Mutating a nanobody against a Leptospira YCII-related protein

The target was a YCII-related domain-containing protein from Leptospira.

Target sequence: MMKKYLFLSVGFEKPTQEIMQAWGKWFSSIKDRLADSGGHFAIGREVTRKGTIQLPLDLNSITGYIIVNAENMDQAEEIARNCPIITSLKIFEIMSAKG

Starting nanobody, numbered sequentially rather than by an antibody scheme: QVQLVESGGGLVQAGGSLRLSCAASGIDLEFMHNAWYRQDPGKQRALVARIDMLDITEYDDSVKGRFTISRDNAKNTVHLQMNSLKPEDTAVYYCNAGLALSAVEYWGQGTQVTVSS

In silico complex, binder last:
Amino acid sequence: MMKKYLFLSVGFEKPTQEIMQAWGKWFSSIKDRLADSGGHFAIGREVTRKGTIQLPLDLNSITGYIIVNAENMDQAEEIARNCPIITSLKIFEIMSAKG
Amino acid sequence: QVQLVESGGGLVQAGGSLRLSCAASGIDLEFMHNAWYRQDPGKQRALVARIDMLDITEYDDSVKGRFTISRDNAKNTVHLQMNSLKPEDTAVYYCNAGLALSAVEYWGQGTQVTVSS
């Protein structure tokens, strides 16, 4: 049974045409596995027990998400391996709520 | 070298139609989120219509049933069919393309739509 995996992109950099072509190729290769075509993030804040922190946009920032269908984490990681990542790609299994 | 170029704006009478086009070079719109925004004088740009990589669309309530966004992957273009135009639709319309994971987005130069009563 397919499970859902949250992919969170980390990092921001000015793109080149070559980078954009690599993203196009990767998305083409995974399009049939998309559960949610996602989006990039704009303004971010972090709410803590001590207060709210304004999140930056830099090489360490979480910059976007998609949700992917995969049989297991190993397959999700395989899907991510050719991603033209900037800093990293964090992968989380989304657990369904069952009774 | 990435470029979005809008066309199809102009002056039209209320009740009329216009078809906006956005041609892309240097990127493949098929694998991006595509949108049309409008800008009124002194205001921030507002979403009018969006189409994602899975062809799922979203519209501002004010244009539902009158406007249709579409993408032609063979021509690498995005369109906004604007029917039953009203004077309040007068604005500069911008094409936008964004990448889901990279915080990358591109904007066109804008095209003026003017609807006279």
């Amino acid at each position: 049974m397919m499970k859902k995996y949250l992919f969170l992109s980390v990092g921001f950099e000015k793109p080149t045409q070559e980078i954009m072509q690599a993203w196009g190729k990767w998305f083409s290769s995974i399009k049939d596995r998309l559960a949610d075509s996602g989006g990039h993030f704009a303004i971010g804040r972090e709410v803590t027990r001590k207060g709210t922190i304004q999140l930056p946009l830099d090489l360490n920032s979480i910059t976007g998400y998609i949700i992917v269908n995969a049989e297991n984490m190993d397959q999700a990681e395989e899907i991510a391996r050719n991603c033209p990542i900037i800093t990293s790609l964090k992968i989380f299994e989304i657990m369904s709520a069952k009774g | 070298q990435v470029q979005l170029v809008e066309s199809g704006g102009g002056l039209v009478q209320a009740g009329g139609s216009l078809r906006l086009s956005c041609a892309a070079s240097g990127i493949d719109l098929e694998f991006m989120h595509n949108a049309w925004y409008r800008q009124d004088p002194g205001k921030q740009r507002a979403l009018v219509a969006r189409i994602d990589m899975l062809d799922i669309t979203e519209y501002d309530d004010s244009v539902k049933g009158r406007f249709t966004i579409s993408r032609d992957n063979a021509k690498n273009t995005v369109h906004l069919q604007m029917n039953s135009l009203k004077p309040e639709d007068t604005a500069v319309y911008y094409c936008n393309a964004g990448l889901a994971l990279s915080a990358v987005e591109y904007w066109g130069q804008g095209t003026q739509v003017t609807v006279s009563s």

Every structure and binding effect described here was computed, not measured.

Engineered into the starting design, which served as the first parent, the F31M, D52E and L99S mutations greatly loosened predicted binding. In the parent, F31 in CDR1 lay against the target's helical G24, F27 and S28, D52 in CDR2 hydrogen-bonded to target S37, and L99 in CDR3 covered target M20, W23 and F27. The mutant could not be placed reliably. A small, polar serine probably suited that hydrophobic patch poorly, but any of the mutations could have contributed.

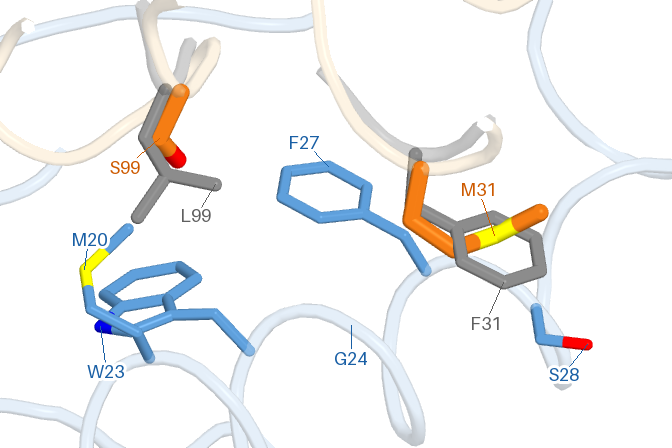
Binder mutations F31M and L99S near target M20, W23, G24, F27 and S28, with old side chains gray, new ones orange and target residues blue. These views use one predicted model apiece and draw its polar contacts as dashes; only those that persist from model to model count as bonds in the text.

The L54V, A100L, Y106R mutant was built from the same parent and was predicted to be much the weaker binder. Binder L54 had touched target L34 and S37, while Y106 only grazed target P15 and M20. Binder A100 had rested on target G39, with a backbone-to-backbone hydrogen bond to target H40. Leucine may have crowded this close approach, although no dependable complex emerged to show it.

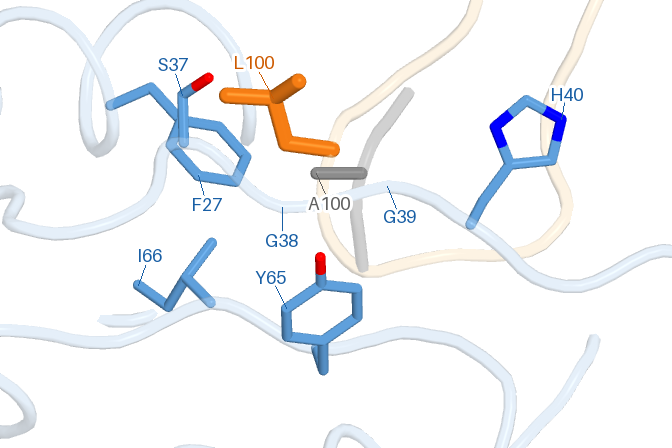
Binder mutation A100L beside target F27, S37 to H40, Y65 and I66.

For the D52N, M53V, Y106D mutant, the computed verdict was a severely impaired binder. Binder D52 and M53 had both met target S37, and M53 also reached target F27. A shorter, branched valine might have fallen short of that ring, but with no trustworthy pose the cause stayed open.

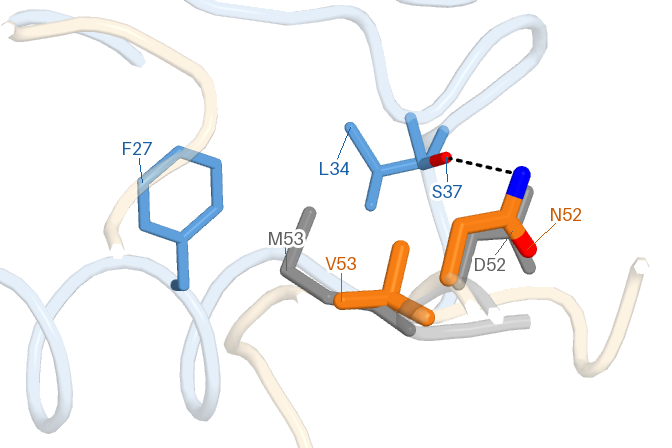
Binder mutations M53V and D52N near target F27, L34 and S37.

The A100S, A103Q mutant was expected to bind about as strongly as the parent. Both residues kept their contacts and added hydrogen bonds to the target backbone, S100 to target S37 and Q103 to target F41. Meanwhile, binder H33 and D52 lost packing against target G38 and S37, respectively. The extra hydrogen bonds brought no net gain, and the parent stayed.

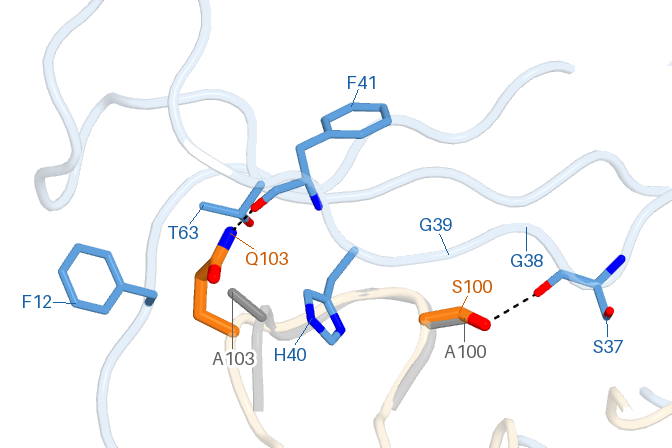
Binder mutations A100S and A103Q with target F12, S37 to F41, and T63.

Introduced into the parent, F31S and L101N sharply weakened modelled binding. Binder L101 had occupied a largely hydrophobic pocket formed by target S9, W23, W26, F27, Y65 and I66. Asparagine kept the backbone hydrogen bond to target S9 but lost target W26, Y65 and I66, and burying its amide was probably costly. Binder S31 hydrogen-bonded to target G24 but no longer reached F27 or S28 on that helix. The salt bridge from binder E30 to target K31 also disappeared.

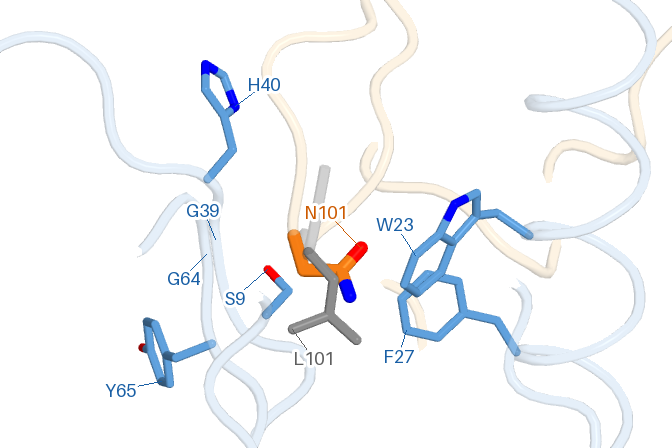
Binder mutation L101N among target S9, W23, F27, G64 and Y65.

Built from the parent, the L54M, L99I mutant was the weaker binder in the prediction. Binder M54 added a contact with target D36. Binder I99 still touched target M20, W23 and F27 but lost its backbone hydrogen bond to target H40, and binder M32 left target M20. Isoleucine branches next to the backbone and may have shifted the loop.

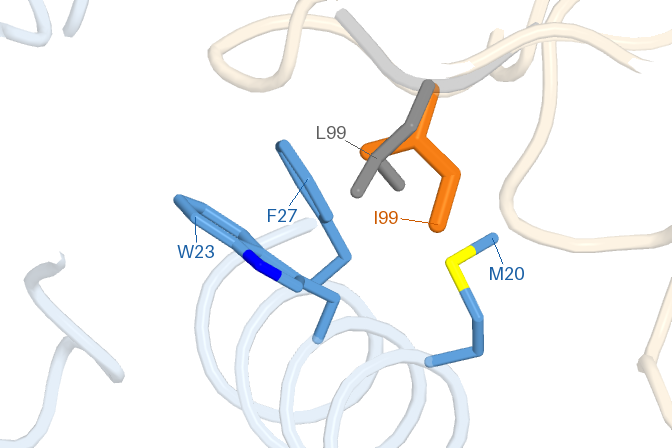
Binder mutation L99I against target M20, W23 and F27.

The verdict on L101Y with V104D was a large predicted loss of binding, with no credible placement on the target. Tyrosine may have been too large for the pocket that held leucine. Aspartate also put a charge where binder V104 had met the target's nonpolar P15 and M20.

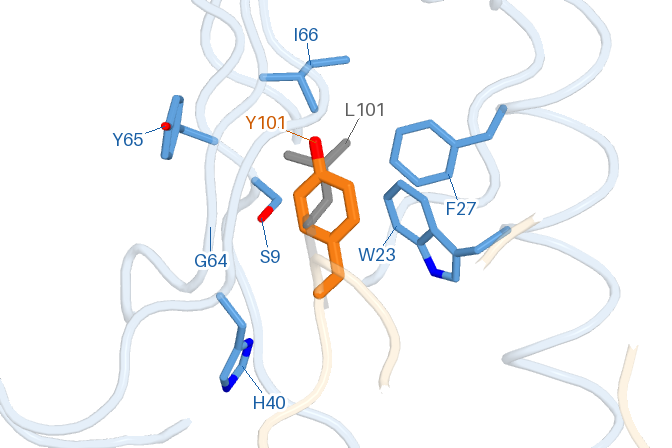
Binder mutation L101Y with target S9, W23, F27, Y65 and I66.

The L99F, Y106I mutant was predicted to bind more strongly, and it became the parent. Binder F99 kept leucine's contacts and also reached target G24, where the absence of a side chain plausibly left room for a ring. Binder I106 settled against target M20, which tyrosine had only brushed, and binder framework residue V2 gained contacts with target Q17 and M20. Better coverage of this helical face probably outweighed some packing lost by CDR1, though neither mutation was tested alone.

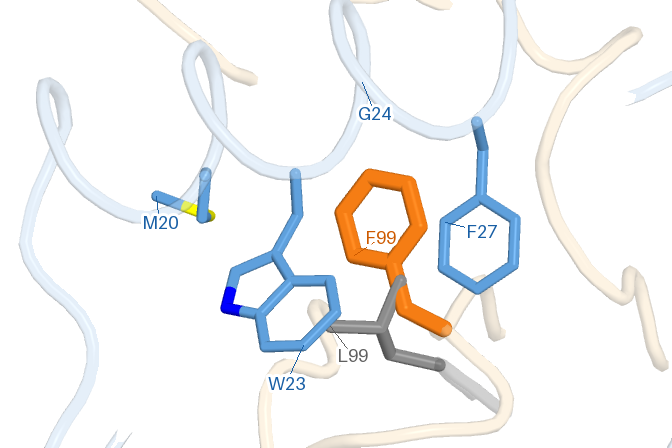
Binder mutation L99F against target M20, W23, G24 and F27.

Engineered into this new parent, H33L and F99L roughly preserved predicted binding and were not kept. Binder L33 lost histidine's hydrogen bond to target S37, but the backbones of binder M53 and L54 bonded to that serine instead. Binder L99 gave up target G24 and F27. Unless the mutations offset each other, phenylalanine was not essential at position 99.

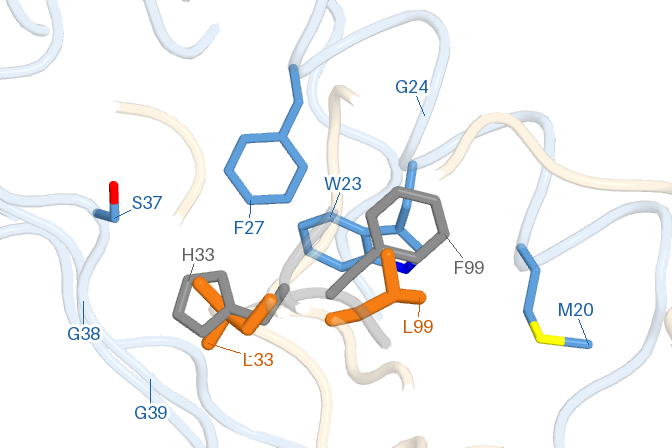
Binder mutations F99L and H33L near target M20, W23, F27 and S37 to G39.

The M53F, L101F mutant, made from the same parent, was computed to be a far weaker binder. Binder F101 reached further, to target F7, C83 and L89, but lost target F27 and the backbone hydrogen bond to target S9. Binder F53 traded a backbone hydrogen bond to target K31 for packing, and binder F31 lost target F27 and K31. The larger rings may have pushed the loops out of position.

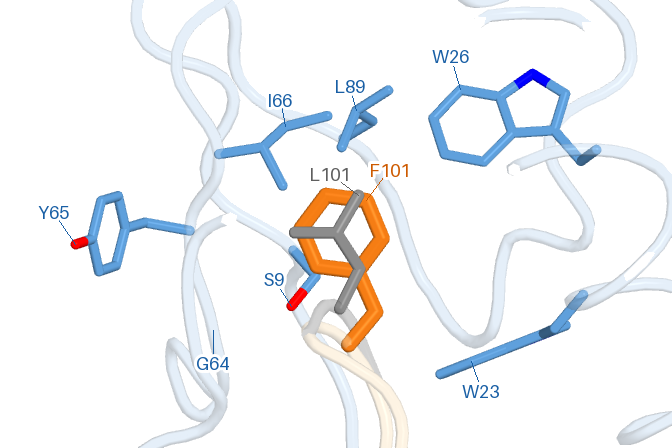
Binder mutation L101F among target S9, W23, W26, Y65, I66 and L89.

For F31L, L101R and A103V together, the prediction was a badly impaired binder with no well-defined pose. Arginine was the likeliest cause, since it brought a long, charged side chain to the hydrophobic pocket. Binder F31 on the target helix and binder A103 against target F12 could also have mattered.

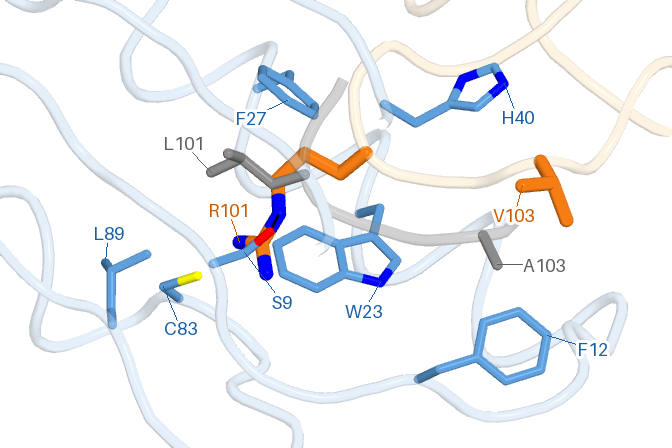
Binder mutations L101R and A103V with target S9, F12, W23, F27 and L89.

The H33M, D52G, L101I mutant was expected to bind much less strongly. Binder I101 stayed in the pocket, gaining target F7 and L89 while losing target W26 and G64. Binder M33 and G52 both lost their hydrogen bonds to target S37 and made little or no contact. Releasing that serine may have mattered as much as reshaping the leucine.

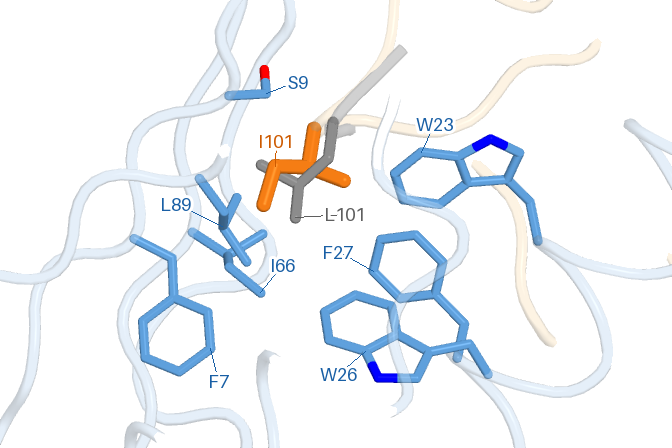
Binder mutation L101I among target F7, W23, W26, F27, I66 and L89.

Placed in the parent, F31Y and L54Y loosened modelled binding. Binder Y31 lost target F27, while binder Y54 gained a hydrogen bond to the backbone of target K31 and left target D36. Binder V2 also lost its hydrogen bond to target Q17 and its contact with target M20. The new contacts apparently did not repay these losses.

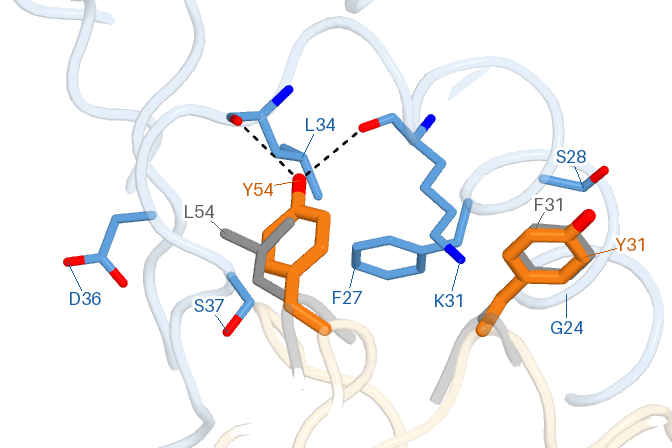
Binder mutations L54Y and F31Y near target F27, S28, K31, L34, D36 and S37.

The L54Y, L101D, S102Q mutant was built from the parent and was by far the weaker predicted binder, with no reliable pose. Since L54Y had still allowed a pose in the previous mutant, suspicion fell on CDR3. Aspartate would be costly to bury in the pocket, and glutamine may have disturbed the contact between binder S102 and target W23.

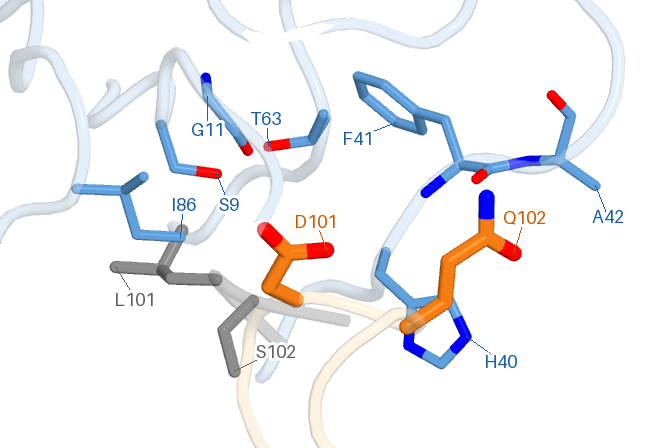
Binder mutations L101D and S102Q, laid onto the parent's pose, near target S9, H40, F41, T63 and I86.

For F31N with V104S, the computed verdict was an improved binder, and both mutations were carried forward. Binder N31 kept only target S28, and binder S104 still touched target P15 and M20. New hydrogen bonds joined binder H33 to target S37 and the binder A103 backbone to target H40, although the bond from binder L101 to target S9 was lost. Binder R71 also no longer sat close to target K31, perhaps easing repulsion between positive charges. The mutated residues' own contacts did not explain the gain.

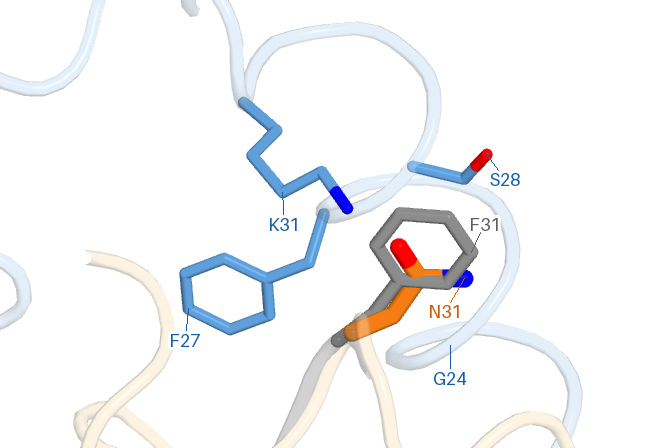
Binder mutation F31N beside target G24, F27, S28 and K31.

The G26T, A100P, A103G mutant was predicted to bind more strongly than that parent and replaced it. Proline has no backbone NH, and binder P100 lost alanine's hydrogen bond to target H40, but it nestled against target F27, S37, G38, G39 and I66. The neighboring binder L101 gained backbone hydrogen bonds to target S9, G39 and H40, suggesting that proline held the loop in a suitable shape. Binder G103 lost target F12 but kept its bond to target H40, and binder T26 retained the backbone bond to target Q21. No single mutation could be given the credit.

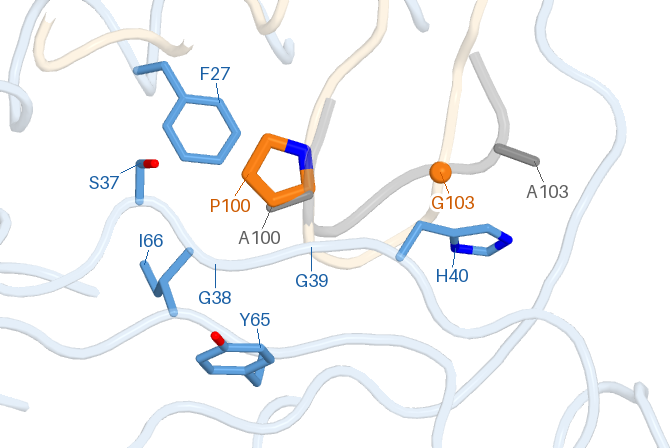
Binder mutations A100P and A103G with target F27, S37 to H40, Y65 and I66.

This mutant was the best overall and was predicted, with a confidently modelled interface, to bind far better than the start. It carried G26T, F31N, L99F, A100P, A103G, V104S and Y106I.

Final sequence: QVQLVESGGGLVQAGGSLRLSCAASTIDLENMHNAWYRQDPGKQRALVARIDMLDITEYDDSVKGRFTISRDNAKNTVHLQMNSLKPEDTAVYYCNAGFPLSGSEIWGQGTQVTVSS

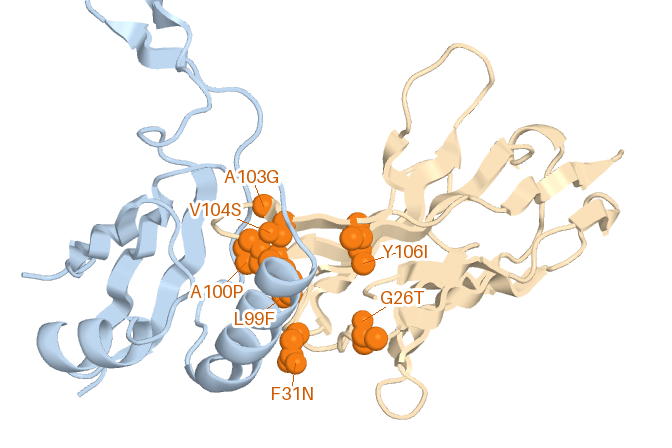
The whole final complex, with the target pale blue, the binder pale orange and side chains that differ from the start as orange spheres.

Above all, the predictions favored leucine at binder position 101, in the pocket lined by target W23, W26, F27, Y65 and I66. Every mutant with a polar, charged, aromatic or differently branched replacement fared far worse, although each carried other mutations. Around this anchor, the favored designs had phenylalanine or leucine at 99 over target M20 and W23, isoleucine at 106 against target M20, and a compact residue at 100, proline in the best design, along target S37 to G39. Small residues were accepted at 103 and 104, and the CDR3 backbone supplied hydrogen bonds to target H40.

Outside CDR3, the predictions favored keeping hydrogen bonds to target S37, made by binder D52 and H33, along with binder M53 and L54 against target L34 and the salt bridge from binder E30 to target K31. Binder position 31 did not need an aromatic ring. They argued against charge or extra bulk in the pocket, aromatic rings at binder 53 and 54, and stripping target S37 of its polar partners.